The target was a pyridoxamine 5'-phosphate oxidase family protein from Acidobacteriota: MLNVEDMSLEEMQRFLEHIGFGHLGCSRDDHPYVVPIYYAYYRESIYFFTTEGLKTECLAANSKVCLQVEHVDDTHHWKSVIVRGEAERLTRPETIEHAFSIIFKQYQTLMPPLSRTTVGGMERGNRIAFYRISPTGITGRKTIG

The starting design was a 71-residue minibinder: MSEALKKYYRKLERFAKKAKKSGDKSLYGWLYILVQIVADELDDDDDDDDDDIEDVRKYVDAAKKLIKKNQ

The site on the target comprised a helical stretch from P93 to Y107, a loop from Q108 to L114, further loop residues M122, N126 and R127, and strand residues F49, I128 and F130. All structures and binding effects here, however plausible, were predictions rather than measurements.

Each variant was made from, and compared with, the best design so far, called the reference. The first reference was the starting design, which could not be placed on the target with confidence.

## Variant 1: W30->Y

With W30->Y, the binder was predicted to hold the target more loosely. The mutation put a smaller, more polar aromatic ring on helix 2. Neither design had a reliable pose, so no contact could explain the loss. W30 stayed.

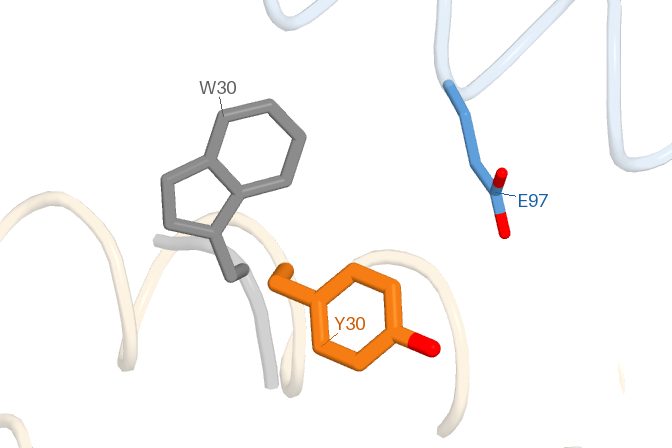
W30->Y near target E97, with the old binder laid onto the new pose; the old side chain is gray, the new one orange and target residues blue. Only one of the repeated predictions is pictured each time, with dashes for its possible hydrogen bonds; a bond that most other predictions lack is treated as absent in the text.

## Variant 2: Y9->L, S26->A, E41->Y

Y9->L, S26->A and E41->Y together were probably indistinguishable from the reference in predicted binding. On helix 2, A26 lay against target M111 and Y41 against target P93, while L9 on helix 1 found no lasting partner. These contacts brought no net gain, and the mutations were dropped.

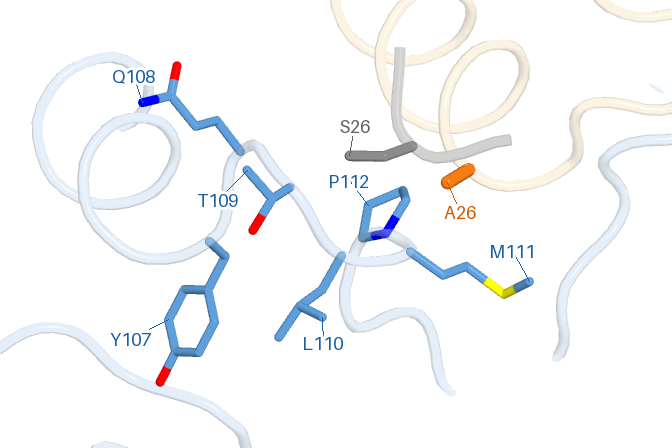
S26->A beside target residues Y107 to P112.

## Variant 3: S26->N

When S26->N was engineered in, the target was predicted to find the binder an essentially unchanged partner. One small polar side chain replaced another, and the binder's placement remained uncertain. The starting design stayed the reference.

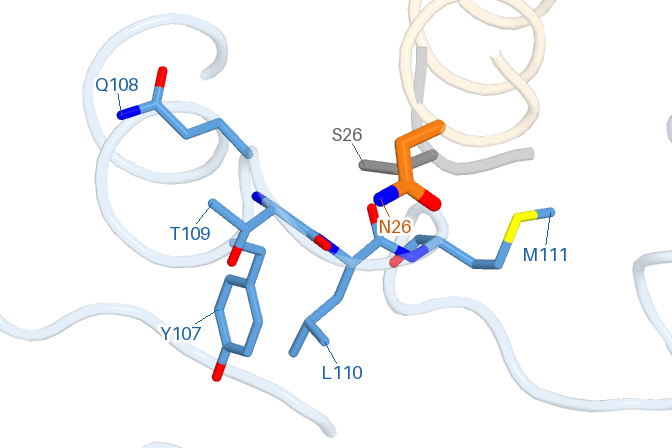
S26->N beside target residues Y107 to M111.

## Variant 4: S26->P

After S26->P, the complex was expected to form more readily. The binder now took a defined pose, with P26 resting on target loop residues L110 and M111. Proline offers a nonpolar ring and restricts the backbone, which often suits the first turn of a helix. Since alanine had also reached target M111 without a net gain, that rigidity may have mattered. This variant became the reference.

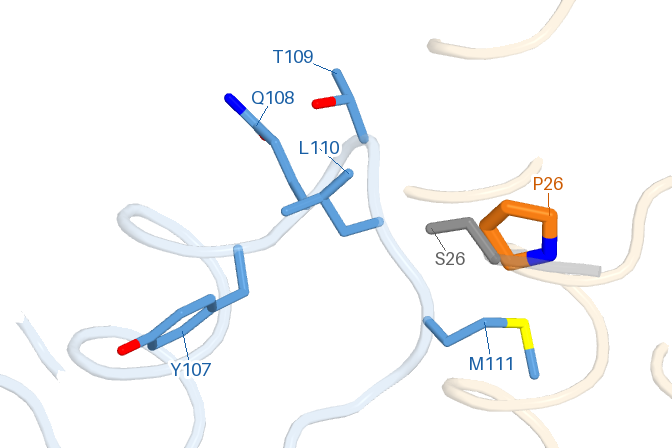
S26->P beside target residues Y107 to M111.

## Variant 5: I33->Y, K69->P

Introduced together, I33->Y and K69->P were a large setback for predicted binding. I33 had nestled among target F49, F100, P112 and I128, and K69 on helix 3 had hydrogen-bonded to target Q108. The variant had no dependable pose and was discarded. Tyrosine may have been too bulky and polar for that hydrophobic cluster, and proline may have disturbed the end of helix 3, but their effects could not be separated.

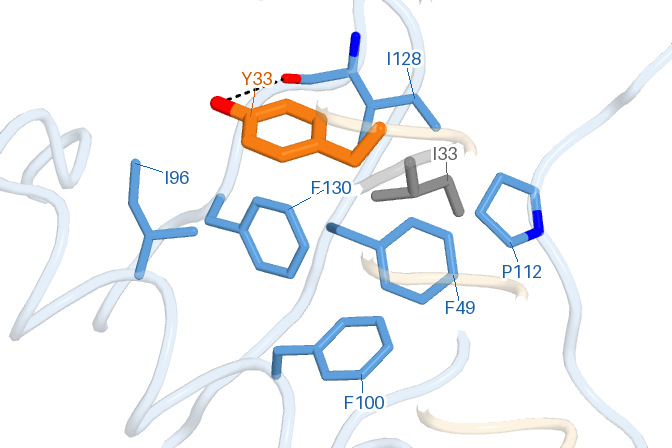
I33->Y among target F49, I96, F100, P112, I128 and F130.

## Variant 6: Q36->F, E41->K

With Q36->F and E41->K, the modelled binder held the target more loosely. On helix 2, Q36 had leaned on target I128, whereas E41 had only grazed target P93. Afterwards the pose was uncertain. Either the bulky ring or the charge reversal could have been responsible, and neither was kept.

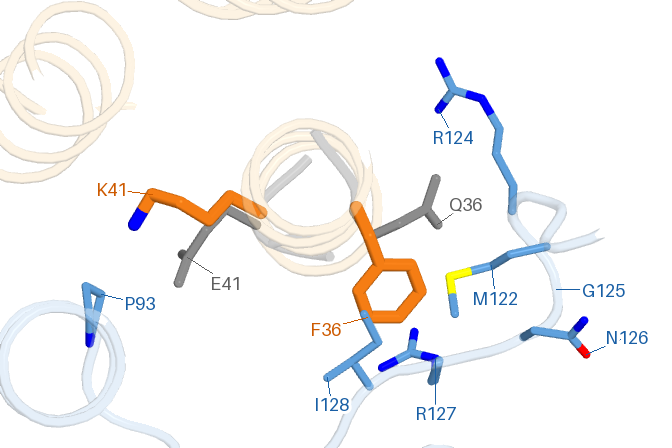
Q36->F and E41->K with target P93, M122 and R124 to I128.

## Variant 7: D40->Q

D40->Q was probably tighter than the reference, according to the prediction. On helix 2, D40 had formed a salt bridge with target R127. Q40 still lay against that arginine but traded the salt bridge for a hydrogen bond to the backbone of target I128. Glutamine is longer than aspartate and can both donate and accept hydrogen bonds, which plausibly suited the exposed strand backbone. Q40 was carried forward.

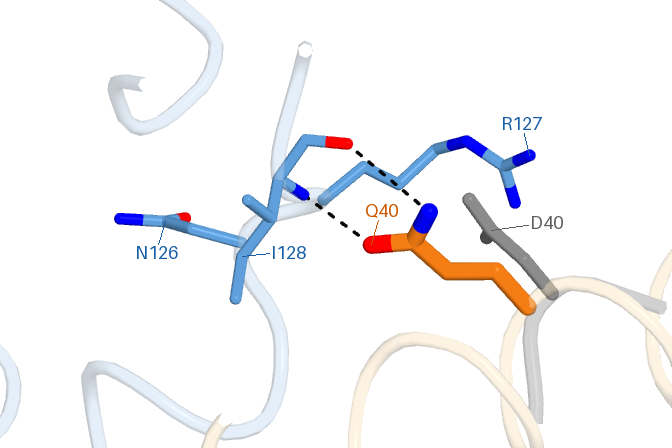
D40->Q with target N126, R127 and I128.

## Variant 8: Y32->G, Q40->K, D44->K

Engineering in Y32->G, Q40->K and D44->K gave the target a looser partner in the prediction. K40 lost the backbone hydrogen bond and sat near the like charge of target R89, while K44 gave up the salt bridge from D44 to target R127. Position 32 had no stable contact either way, although glycine can weaken a helix. Positive charge seemed poorly suited to this arginine-bearing surface, and the reference stood.

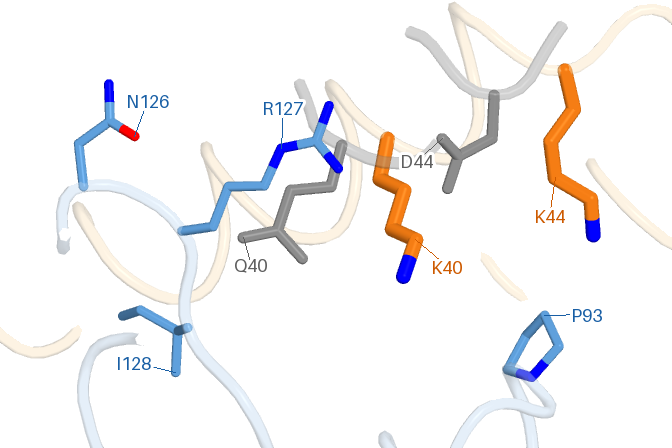
Q40->K and D44->K with target P93, N126, R127 and I128.

## Variant 9: Y32->F

After Y32->F, the complex was expected to form about as readily. Y32 had made no consistent contact, whereas F32 lay against target E123. Removing the hydroxyl and touching that polar residue apparently added little, so the mutation was not kept.

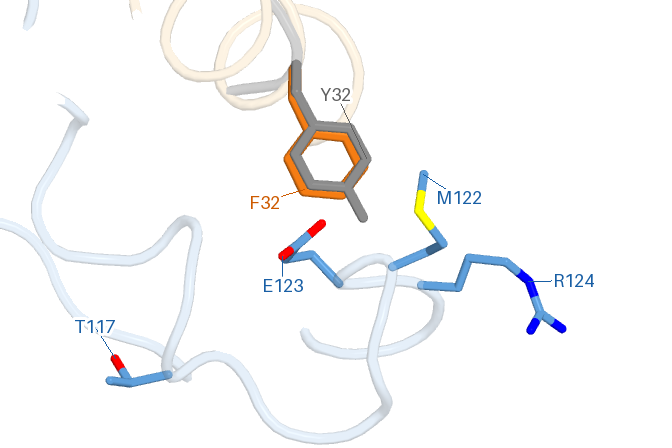
Y32->F near target T117, M122, E123 and R124.

## Variant 10: P26->V, D55->E, L66->A

Introduced together, P26->V, D55->E and L66->A were a major setback for computed binding. P26 had contacted target T109 and M111. On helix 3, L66 had covered target F104, and D55 had sat on target P93, near the like charge of E94. The variant could not be placed reliably and was discarded. Losing proline's rigidity or leucine's bulk could have explained this, but no mutation was isolated.

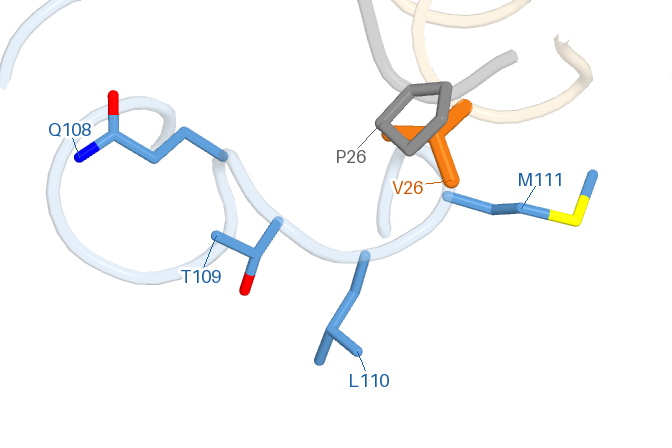
P26->V beside target residues Q108 to M111.

## Variant 11: Q40->L, D43->W

With Q40->L and D43->W, the binder was predicted to hold the target far more loosely, and its pose became uncertain. Leucine could not supply glutamine's side-chain hydrogen bond to target I128, and tryptophan added a large ring where D43 had merely brushed target R127. This polar edge may have tolerated hydrophobic side chains poorly. Neither mutation was kept.

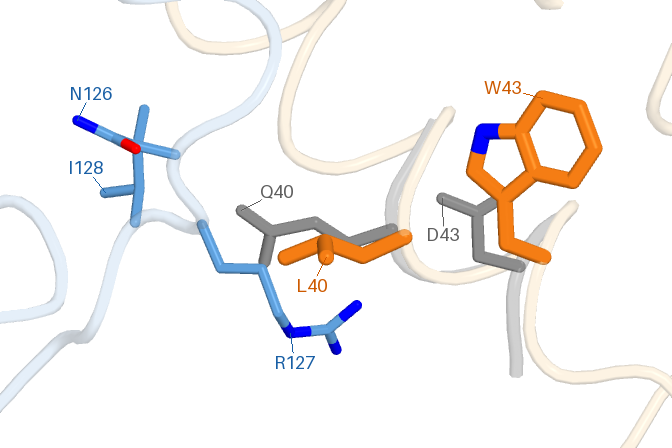
Q40->L and D43->W near target N126, R127 and I128, with the variant laid onto the earlier design's pose.

## Variant 12: Y32->M, Y59->F

Y32->M with Y59->F was probably much tighter than the reference, as computed. On helix 3, Y59 had touched target P93 and E97 and hydrogen-bonded to the P93 backbone. F59 lost that bond, kept both neighbours and added target I96, suggesting that a nonpolar ring fitted better here. Position 32 showed no persistent contact before or after, though methionine may have favored the helix. Neither mutation could be credited alone, and both entered the reference.

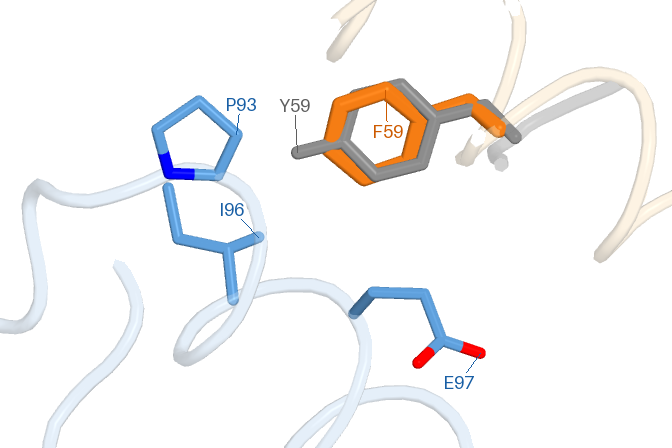
Y59->F with target P93, I96 and E97.

## Variant 13: D51->E, D52->E, K65->R

When D51->E, D52->E and K65->R were engineered into helix 3, the target was predicted to find the binder a tighter partner. R65 formed a salt bridge with target E97, where K65 had made no stable contact. Positions 51 and 52 had no lasting contact either way, but glutamate favors helices more than aspartate does. Both effects may have helped, and all three mutations were carried forward.

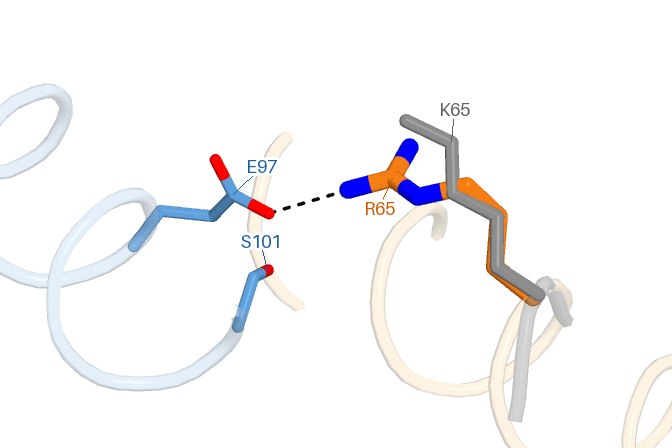
K65->R with target E97 and S101.

## Variant 14: K20->L, I33->V, I37->L

After K20->L, I33->V and I37->L, the complex was expected to form less readily. V33 kept target F49, F100 and P112 and gained F130, but no longer reached L114 or I128. L37 met target I96 and F130 as I37 had, and position 20 on helix 1 stayed out of the interface. Binder W30 lost target P113 while gaining a hydrogen bond to the backbone of target Y107. Valine may have underfilled the cluster, though it was not tested alone. The reference stood.

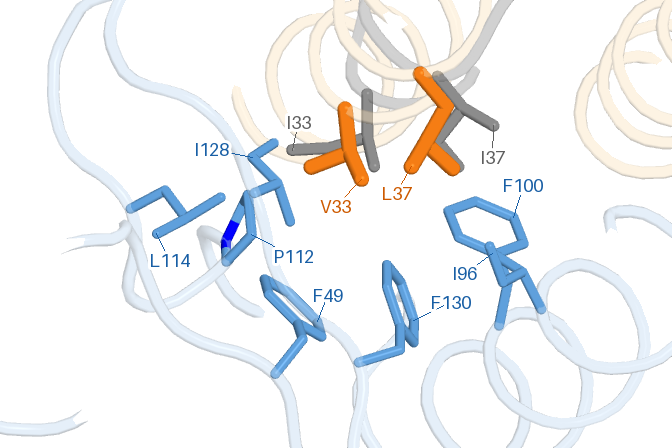
I33->V and I37->L among target F49, I96, F100, P112, L114, I128 and F130.

## Variant 15: K25->L

Introduced at the start of helix 2, K25->L was a setback for predicted binding. Both side chains only skimmed target M111, so the contacts did not explain the result. K25 stayed.

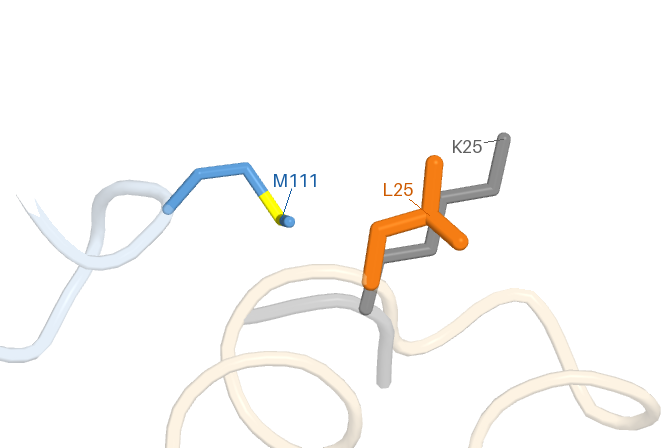
K25->L beside target M111.

## Variant 16: A62->S, R65->L, L66->I

With A62->S, R65->L and L66->I, the modelled binder held the target more loosely. S62 hydrogen-bonded to target E97, which A62 had simply touched, but L65 lost the salt bridge to it. I66 retained target F100 and F104. Elsewhere, binder P26 gained target M111, binder E52 and V56 gained target P93, and binder K58 lost target E94. The missing charge pair was a plausible but unproven cause, and the variant was dropped.

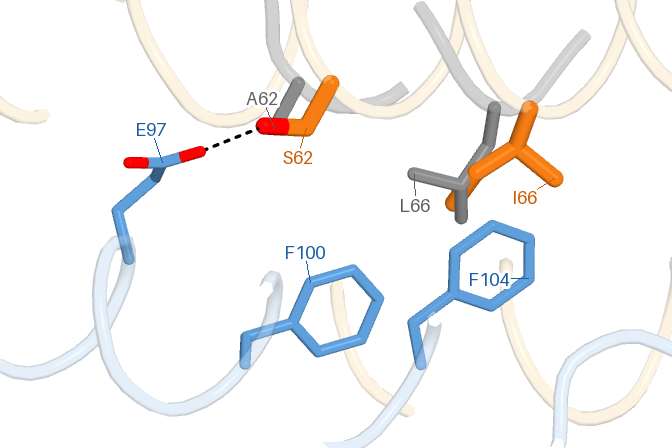
L66->I and A62->S with target E97, F100 and F104.

## Variant 17: W30->Q

Engineering in W30->Q was predicted to give the target a looser partner. W30 had lain among target F49, F100, I103, F104, Y107, P112 and P113, hydrogen-bonding to the backbone of L110. Q30 touched target F104 and bonded to the Y107 backbone instead. Binder P26, I33 and L66 lost target L110, I128 and F104 respectively, although binder Y9 gained target M122 and binder I33 gained target F104. Because tyrosine had also fared worse, the pocket appeared to prefer the full indole ring. W30 stayed.

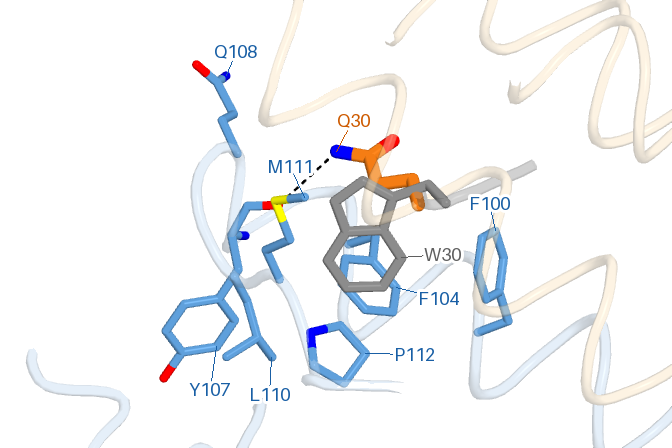
W30->Q among target F100, F104, Y107, Q108, L110, M111 and P112.

## Variant 18: K25->G

After K25->G, the complex was expected to form less readily. Contact with target M111 remained marginal, and binder W30 lost target P113. Glycine may have loosened the helix, but leucine had also lost ground here, so lysine perhaps contributed something the contacts did not show. The mutation was not kept.

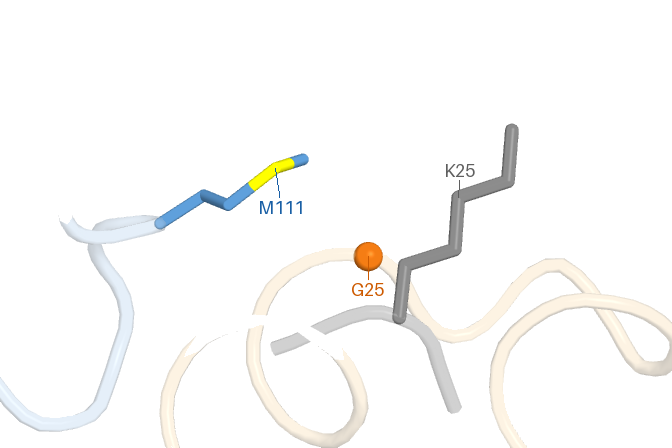
K25->G beside target M111.

## The final design

The best design was variant 13, carrying S26->P, Y32->M, D40->Q, D51->E, D52->E, Y59->F and K65->R: MSEALKKYYRKLERFAKKAKKSGDKPLYGWLMILVQIVAQELDDDDDDDDEEIEDVRKFVDAAKRLIKKNQ

It had a confident modelled interface and was predicted to bind far better than the starting design.

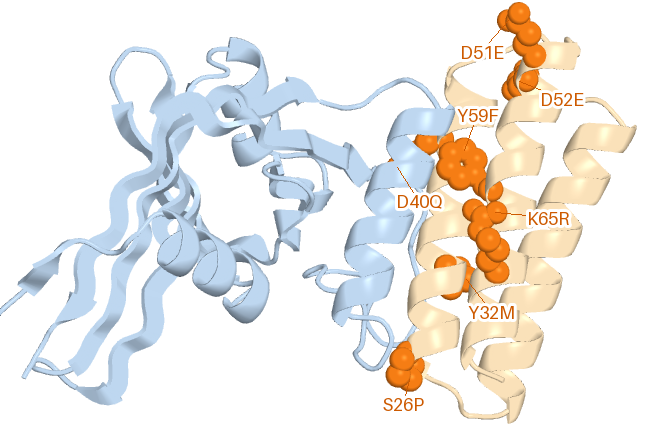
The final complex, with the target pale blue, the binder pale orange and side chains that differ from the start as orange spheres.

## What the predictions favored

The predictions favored a hydrophobic centre on binder helix 2: tryptophan at 30 between the target's helix and loop, isoleucine at 33 against target F49 and F100, and proline at 26 against the loop. Binder L34 and I37 extended this surface, and M32 touched target M122 in the final model. From helix 3, F59 covered target P93 and I96, and L66 covered target F100 and F104.

Around that centre, they favored matched polar groups: binder Q36 and Q40 bonding to the backbone of target N126 and I128, D44 pairing with target R127, and R65 with target E97. Single mutations supported K25, P26, W30 and Q40, while the other preferences rested on combined mutations or contacts alone.

The predictions argued against shrinking W30 or replacing K25 with leucine or glycine. Less directly, they argued against resizing I33, trimming L66, putting lysines or large hydrophobic side chains near target R127, and removing the positive charge facing target E97.